# Shaping a nanobody against a Moraxella AlpA family protein

The surface this nanobody covers is a patchwork of helices and loops, where aromatic and aliphatic side chains lie beside polar groups and accessible backbone. It belongs to an AlpA family phage regulatory protein from Moraxella.

Target sequence: MTQDKPTTLPKDGMSRISQILPFLPIGKSTVWAWVKDGKFPAPIKLSPTVTVWRNSDIHDWLNAYGVQ

Starting nanobody: EVQLVESGGGLVQPGGSLRLSCAASGFTFKNYAMSWVRQAPGKGLEWVAVILAPGDLTDYVDSVKGRFTISRDNAKKSLYLQMNSLRAEDTAVYYCARVELGILGIPVSFGVRGQGTLVTVSS

Co-folded model of the target and the binder:
């Protein structure tokens, strides 16, 4: 049984919800609730159907809330 | 050395309550998000709840929402789980765990955790 290699969220660029969720200690519905309440970084709408987050904002949030 | 020691488990009837505690040492507790995970007999680990480092933000698995409350006391380096309205399916060994960056695919089941405390919910 091989041990999985650690993966990291890139420090630059942008990522969609599916790419950031594995690094978050919360579920998808909580992400959206906390965006609404200002408790999670606001996403950027690149188009009506494409929503992303800056990776730097996600890293800053993780550090501020004790995910290291 | 990082240590997490869980306590407060026991035998309780359905509808009952228990309060679990976790004593942390060997790291700067207030800087880390913390979680409870559980393992039912013969099953894999299931994430139960998380509380962020300041203590103001929490999240829960759907099956325990409204019944369980995670809390922390950063001055006492302690994590808690208040479990109300317990059901037979809550029977498990409960582990206190430190949330770690970079663990993919199994939230909070990796990283530092204690020995666990057994909760048995039975008539």
């Amino acid at each position: 049984m091989t041990q999985d290699k650690p993966t990291t969220l890139p420090k630059d660029g942008m990522s969609r919800i599916s790419q950031i969720l594995p690094f978050l200690p919360i579920g998808k519905s909580t992400v959206w609730a906390w965006v609404k309440d200002g408790k999670f970084p606001a996403p950027i709408k690149l188009s009506p159907t494409v929503t992303v987050w800056r990776n730097s904002d996600i890293h800053d949030w993780l550090n501020a809330y004790g995910v290291q | 050395e990082v240590q997490l020691v869980e306590s407060g488990g026991g035998l309780v009837q359905p509808g009952g309550s228990l309060r679990l505690s976790c004593a942390a040492s060997g790291f700067t507790f207030k800087n880390y998000a913390m979680s409870w995970v559980r393992q039912a007999p013969g099953k894999g680990l299931e994430w139960v709840a998380v509380i962020l480092a300041p203590g103001d933000l929490t999240d829960y698995v759907d099956s325990v929402k409204g019944r369980f409350t995670i809390s922390r006391d950063n001055a006492k380096k302690s994590l808690y789980l208040q479990m109300n309205s317990l059901r037979a399916e809550d029977t498990a060994v409960y582990y206190c765990a430190r949330v770690e960056l970079g663990i993919l695919g199994i939230p909070v089941s990796f990283g530092v955790r204690g020995q666990g405390t057994l909760v048995t919910v039975s008539s």

All structures and binding effects here are computed estimates, still to be confirmed by experiment. Residues are numbered sequentially along each chain, not by an antibody scheme.

In the starting model, binder N31, Y32 and A33 in CDR1 meet the end of the target chain at G66 and Q68. In CDR2, binder V50 rests on target P25, binder L52 and L57 lie against target W34 and Y65, and binder D59 hydrogen-bonds to target G27 and T30. In CDR3, binder V99 and L101 cover target V67. Each step is compared with the working design, the best so far, and every substitution is in the binder.

## Step 1: Y32L+V50F

Would Y32L+V50F hurt how this binder sticks to the target?

Prediction: Yes, it is expected to hurt badly. Binder Y32 in CDR1 lays its ring against target Q68, while binder V50 in CDR2 sits on target P25. With a ring removed from the first site and added to the second, the variant cannot be placed reliably on the target. Lost packing or new crowding could be responsible, but the two are not separated. The starting sequence remains the working design.

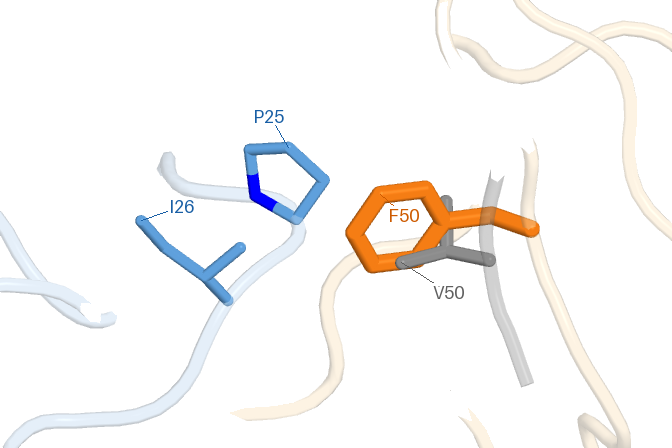
V50F is shown with target P25 and I26, with the old side chain gray, the new one orange and target residues blue. In every panel, a dashed line is a polar contact in that particular model; the text follows the consensus of the predictions, so the two can differ.

## Step 2: T58E

Does T58E hurt or help binding to the target?

Prediction: Neither; computed binding is about the same. Binder T58 in CDR2 only grazes target W34, and glutamate does likewise. The position seems peripheral enough to accept a longer, negatively charged side chain without gaining from it. The substitution is not kept.

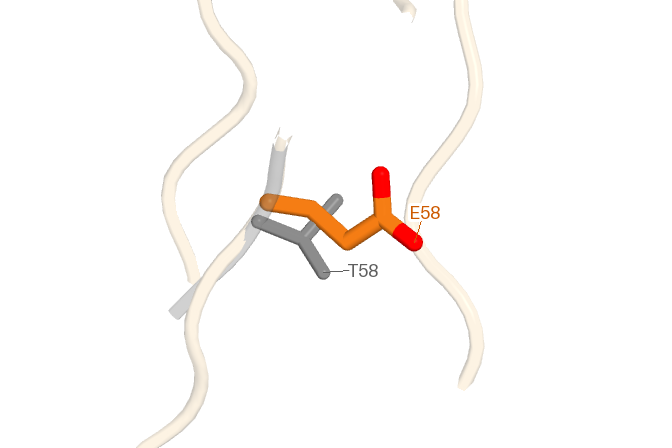
T58E is shown with no target residue near enough to be drawn.

## Step 3: L104I

Is the L104I variant a stronger binder than the working design, or a weaker one?

Prediction: Neither; it should bind about equally well. Binder L104 in CDR3 leans on target T7, whereas isoleucine, which branches closer to the backbone, merely brushes target P22. Binder D59 also loses its packing against target I26. Neither lost contact appears essential, and the working design keeps leucine.

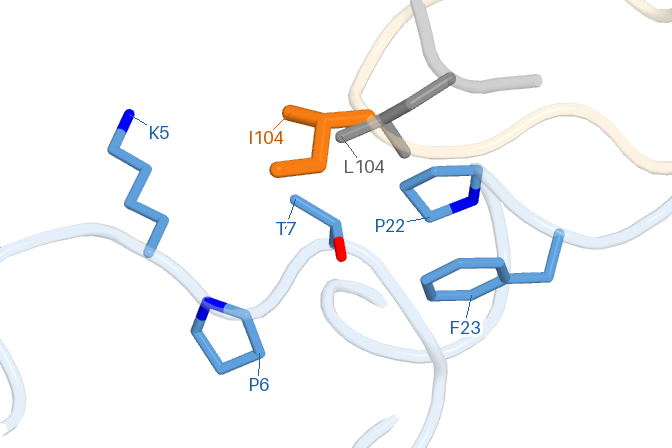
L104I is shown with target K5, P6, T7, P22 and F23.

## Step 4: A53P+E100V+L101F

True or false: A53P+E100V+L101F strengthens binding to the target?

Prediction: False; modelled binding becomes far weaker. Binder A53 in CDR2 makes a backbone-to-backbone hydrogen bond with target Y65. In CDR3, binder E100 skims target V67, and binder L101 lies against target V67 and Q68. The variant has no dependable bound arrangement. Proline restricts the backbone and lacks an amide hydrogen, so it might disturb the pairing with target Y65, although either CDR3 change could also contribute. None is carried forward.

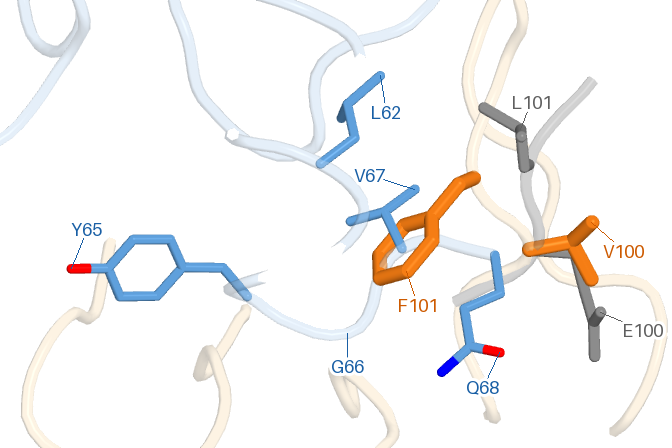
L101F and E100V are shown with target L62, Y65, G66, V67 and Q68.

## Step 5: L52I+L57V+L101I

Would L52I+L57V+L101I compromise the binder's hold on the target?

Prediction: Yes, the hold is expected to loosen. In CDR2, binder L52 nestles against target W34, W61 and Y65, and binder L57 against target W34, K39 and Y65. Binder L101 covers target V67 and Q68. All the replacements remain hydrophobic but branch at the beta carbon, and the variant's placement becomes uncertain. Shape and reach probably matter at one or more of these sites. The leucines stay.

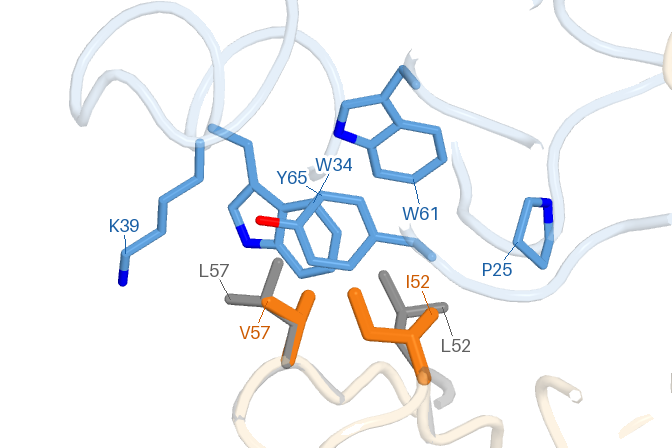
L52I and L57V are shown with target P25, W34, K39, W61 and Y65.

## Step 6: V50I+G102W

In which direction does V50I+G102W push binding?

Prediction: Downward, in the model. Binder V50 rests on target P25, while binder G102 in CDR3 hardly reaches target T7. Both substitutions add bulk, and tryptophan also removes glycine's backbone freedom. Crowding or a reshaped loop is plausible, but there is no trustworthy complex to show either. The working design is unchanged.

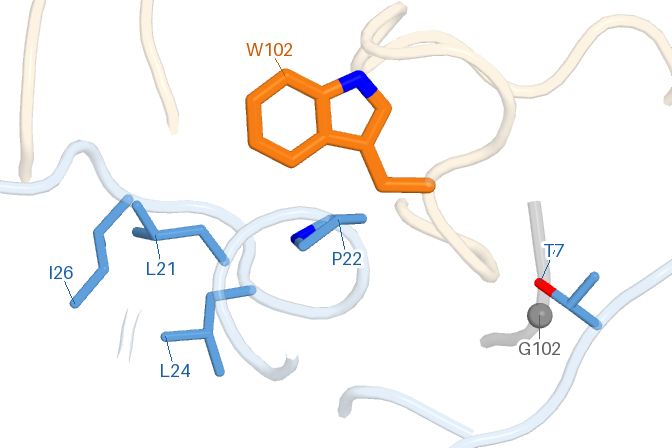
G102W is shown with target T7, L21, P22, L24 and I26.

## Step 7: V50F+L52F+T58V

Would V50F+L52F+T58V hurt the way this binder sticks?

Prediction: Yes, it is predicted to hurt severely. These CDR2 changes put large rings where binder V50 meets target P25 and binder L52 meets target W34, W61 and Y65. Binder T58 has only a glancing contact with target W34. No convincing bound structure emerges. Since position 58 tolerates glutamate, overfilling by the rings is the likelier explanation, though valine is not tested alone. The variant is set aside.

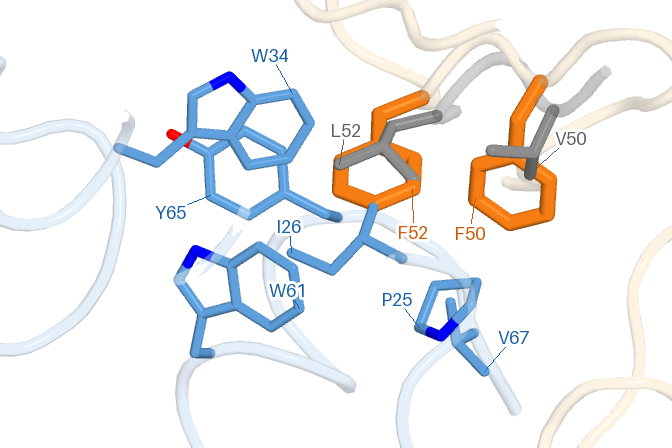
L52F and V50F are shown with target P25, I26, W34, W61, Y65 and V67.

## Step 8: N31H+L101N

Does N31H+L101N hurt or help binding?

Prediction: It hurts computed binding. Binder N31 in CDR1 has a backbone hydrogen bond to target Q68, and binder L101 presses against target V67 and Q68. The new contacts cannot be assigned with confidence. A small polar asparagine at 101 may cover target V67 less well than leucine, but histidine's share of the loss is unknown. Neither substitution is kept.

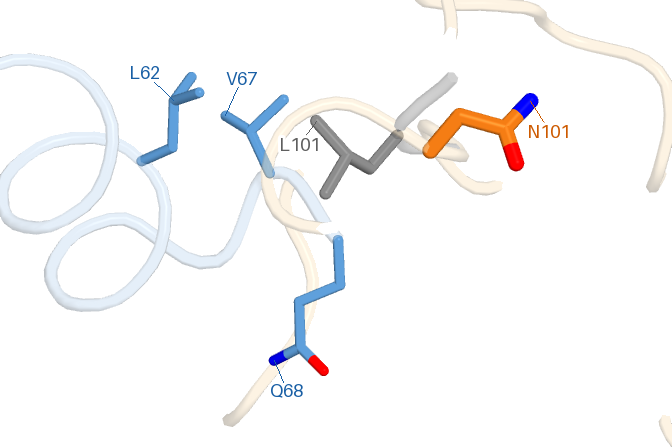
L101N is shown with target L62, V67 and Q68.

## Step 9: P107G+V108I

Which better describes P107G+V108I: a stronger binder than the working design, or a weaker one?

Prediction: A stronger binder, as modelled. Neither original CDR3 residue has a lasting contact with the target. Now binder I108 settles against target F23, L24 and P25 and makes a backbone-to-backbone hydrogen bond with target P22, which binder G107 lightly touches. Glycine may free the loop so that the larger isoleucine can reach this hydrophobic patch. Both substitutions enter the working design.

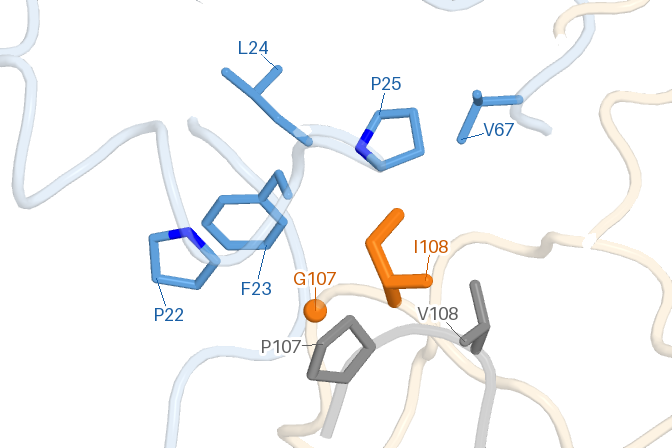
V108I and P107G are shown with target P22, F23, L24, P25 and V67.

## Step 10: L52V+V99T+L104P

True or false: L52V+V99T+L104P strengthens binding?

Prediction: False; predicted binding falls sharply. Valine shortens binder L52, which reaches target W34, W61 and Y65. Threonine adds a hydroxyl where binder V99 meets the nonpolar target V67. Proline constrains CDR3 at binder L104, which by now only skims target T7. Any of these could be costly, and the variant finds no reliable position on the target. It is discarded.

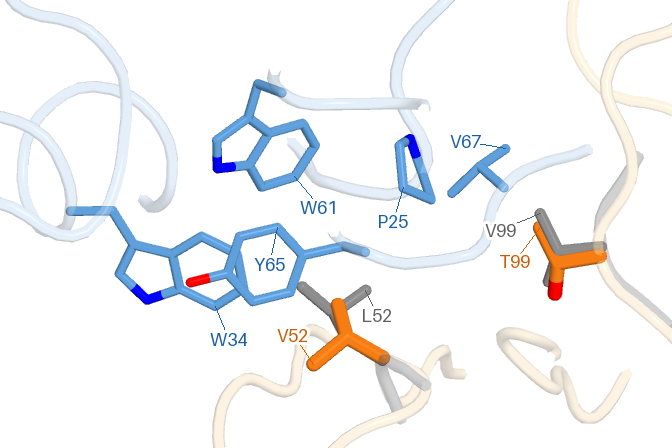
L52V and V99T are shown with target P25, W34, W61, Y65 and V67.

## Step 11: D56G

Would D56G be likely to compromise the binder's hold?

Prediction: Unlikely; the hold is expected to tighten. Binder D56 in CDR2 just brushes target Y65, and glycine makes no persistent contact. Packing is also lost between binder P54 and target Y65, and between binder L101 and target F23. The contacts therefore do not explain the gain. Glycine might ease the CDR2 turn or remove an unhelpful charge. D56G joins the working design.

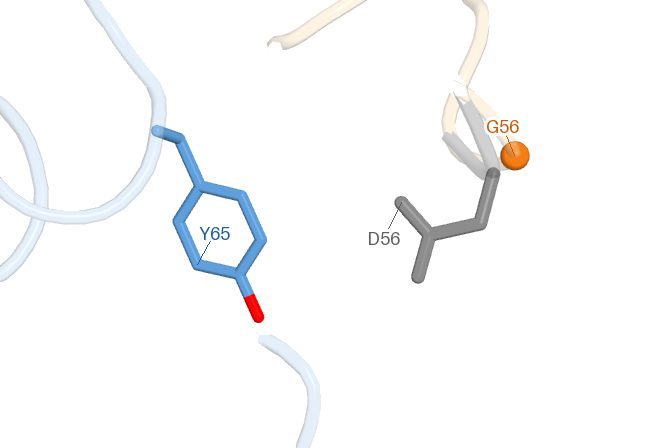
D56G is shown with target Y65.

## Step 12: L101G+L104G

Which way does L101G+L104G push binding?

Prediction: Downward, as computed. Binder L101 packs against target V67 and Q68 and pairs its backbone with that of the latter. Glycine loses this hydrogen bond and scarcely touches either residue. Binder position 104 goes from faint contact with target T7 and T8 to faint contact with target T8 alone. The loss at 101 looks the more important, though extra loop flexibility could also cost something. Both leucines remain.

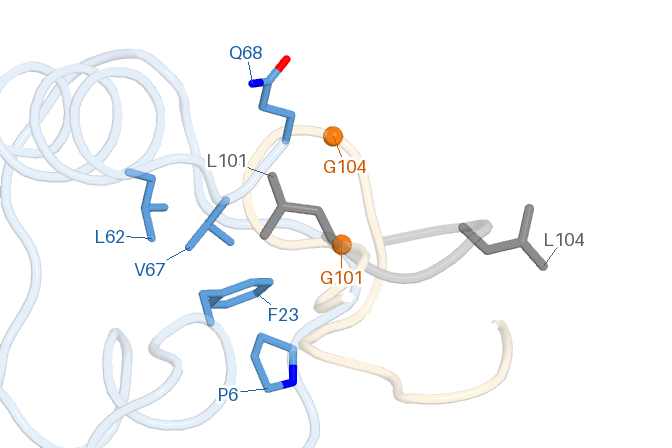
L101G and L104G are shown with target P6, F23, L62, V67 and Q68.

## Step 13: P54K+L101R

Would P54K+L101R hurt how the binder sticks to the target?

Prediction: No, it is expected to help. Binder R101 retains leucine's packing on target V67 and Q68 and the backbone pairing with target Q68. It adds packing against target L62 and hydrogen bonds to target H59, N63 and the backbone of V67. Arginine seems to suit this site because its stem supplies nonpolar surface while its tip reaches polar partners.

In CDR2, binder K54 lies along target A64 and Y65, where proline no longer has a stable contact. Either substitution may contribute, and both are carried forward.

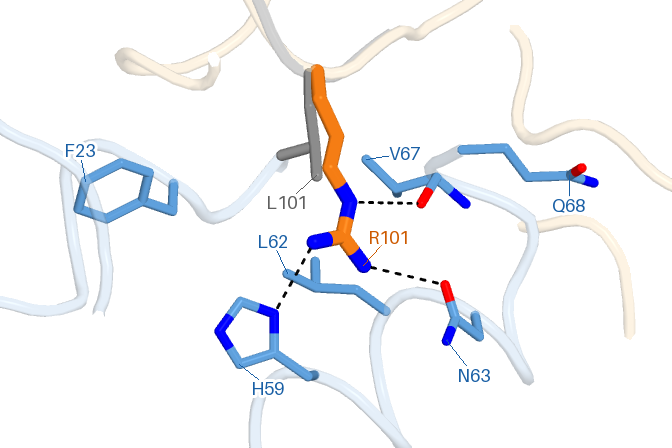
L101R is shown with target F23, H59, L62, N63, V67 and Q68.

## Step 14: E100S

Does E100S hurt or help the binder's attachment?

Prediction: Neither; modelled binding is essentially unchanged. Glutamate and serine at this CDR3 position both make only marginal contact with target V67 and Q68, so the negative charge appears dispensable. Neighbouring binder R101 loses its packing against target V67 with no evident net cost. The working design retains E100.

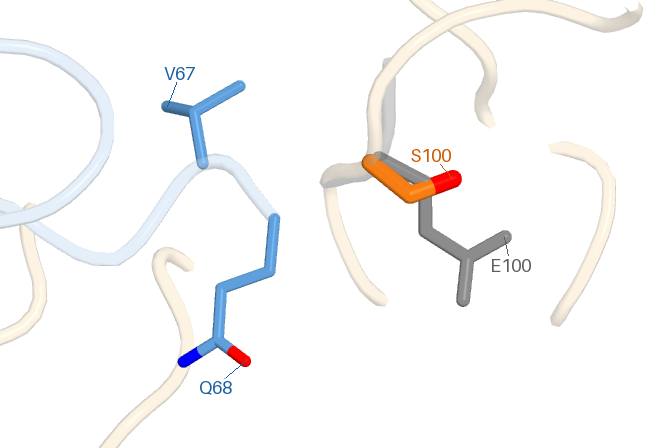
E100S is shown with target V67 and Q68.

## Step 15: N31K+G55D+I103P

Is N31K+G55D+I103P a stronger binder than the working design, or a weaker one?

Prediction: A stronger binder is expected. Binder G55 in CDR2 has no regular target contact, whereas D55 both packs against target Y65 and hydrogen-bonds to it. Binder K31 preserves the backbone hydrogen bond to target Q68, and binder position 103 in CDR3 makes no steady contact before or after. Binder K54 gives up its packing on target A64.

Aspartate, a good hydrogen-bond acceptor, offers the most visible explanation, but proline might also help by steadying CDR3. All three substitutions are adopted.

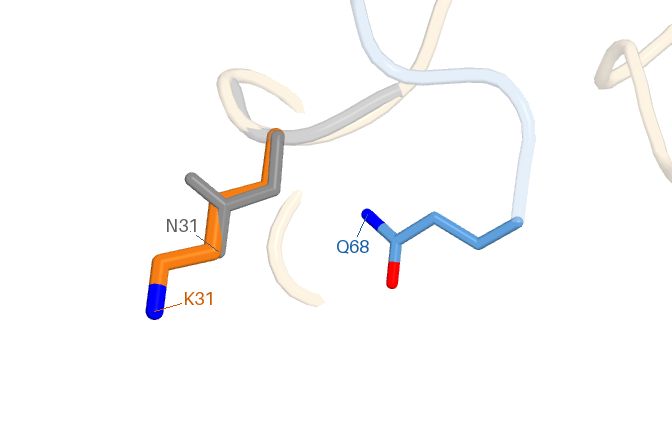
N31K is shown with target Q68.

## Step 16: K54Y+D55L+L104K

True or false: K54Y+D55L+L104K strengthens binding to the target?

Prediction: False; computed binding gets weaker. Binder Y54 rests on target Y65 as lysine does, and binder K104 grazes target T8 as leucine does. The clear difference is at binder position 55, where leucine loses aspartate's hydrogen bond and close packing with target Y65. This supports a role for the polar contact without isolating it. The variant is not kept.

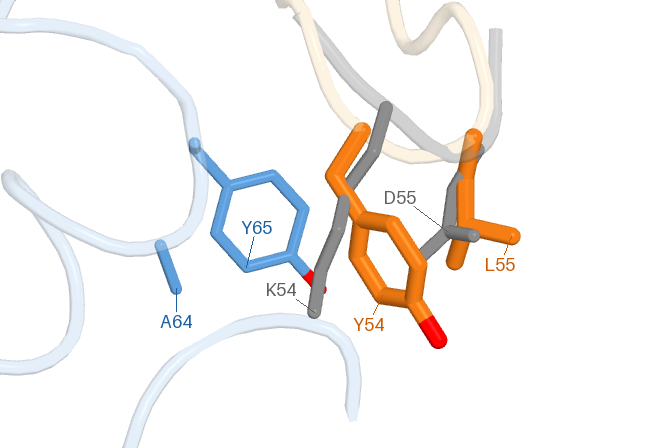
K54Y and D55L are shown with target A64 and Y65.

## The resulting design

The best design overall comes from step 15 and carries N31K+P54K+G55D+D56G+L101R+I103P+P107G+V108I. It is predicted to bind far better than the starting nanobody, and its interface is modelled with confidence.

Final sequence: EVQLVESGGGLVQPGGSLRLSCAASGFTFKKYAMSWVRQAPGKGLEWVAVILAKDGLTDYVDSVKGRFTISRDNAKKSLYLQMNSLRAEDTAVYYCARVERGPLGIGISFGVRGQGTLVTVSS

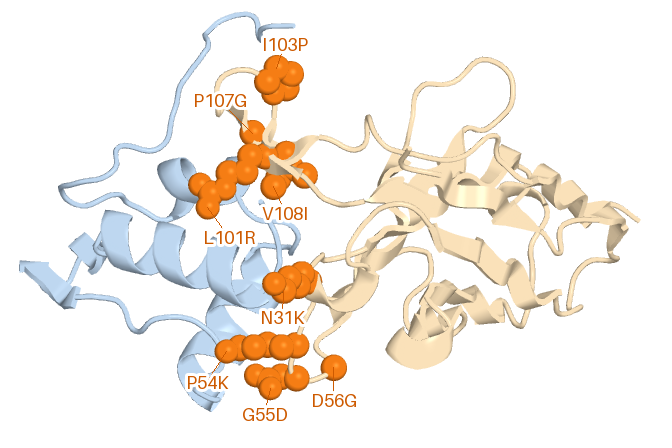
The whole final complex shows the target in pale blue and the binder in pale orange, with side chains that differ from the start as orange spheres.

## What this target wants from a binder

The predictions favor a closely fitted aliphatic core: binder V50 on target P25, binder L52 and L57 on the aromatic patch around target W34 and Y65, and binder V99 on target V67. Binder I108, introduced with G107, extends that coverage to target F23 and L24.

Around the core, they favor side chains that combine packing with hydrogen bonding. Binder R101 reaches target H59 and N63 while covering the chain's end, and binder D55 engages target Y65 alongside binder K54. Glycine at binder position 56 is the only gain traced to a single substitution. The best design also retains the backbone hydrogen bonds at binder positions 31, 33 and 53, the ring of binder Y32 on target Q68, and the bonds from binder D59 to target G27 and T30.

The predictions disfavor combinations that enlarge binder position 50, reshape the leucine at 52, put proline at 53, make 99 polar, or strip 101 of its reach. These warnings come from grouped substitutions, so individual blame is uncertain. The single changes tried at the peripheral binder positions 58, 100 and 104 make little predicted difference.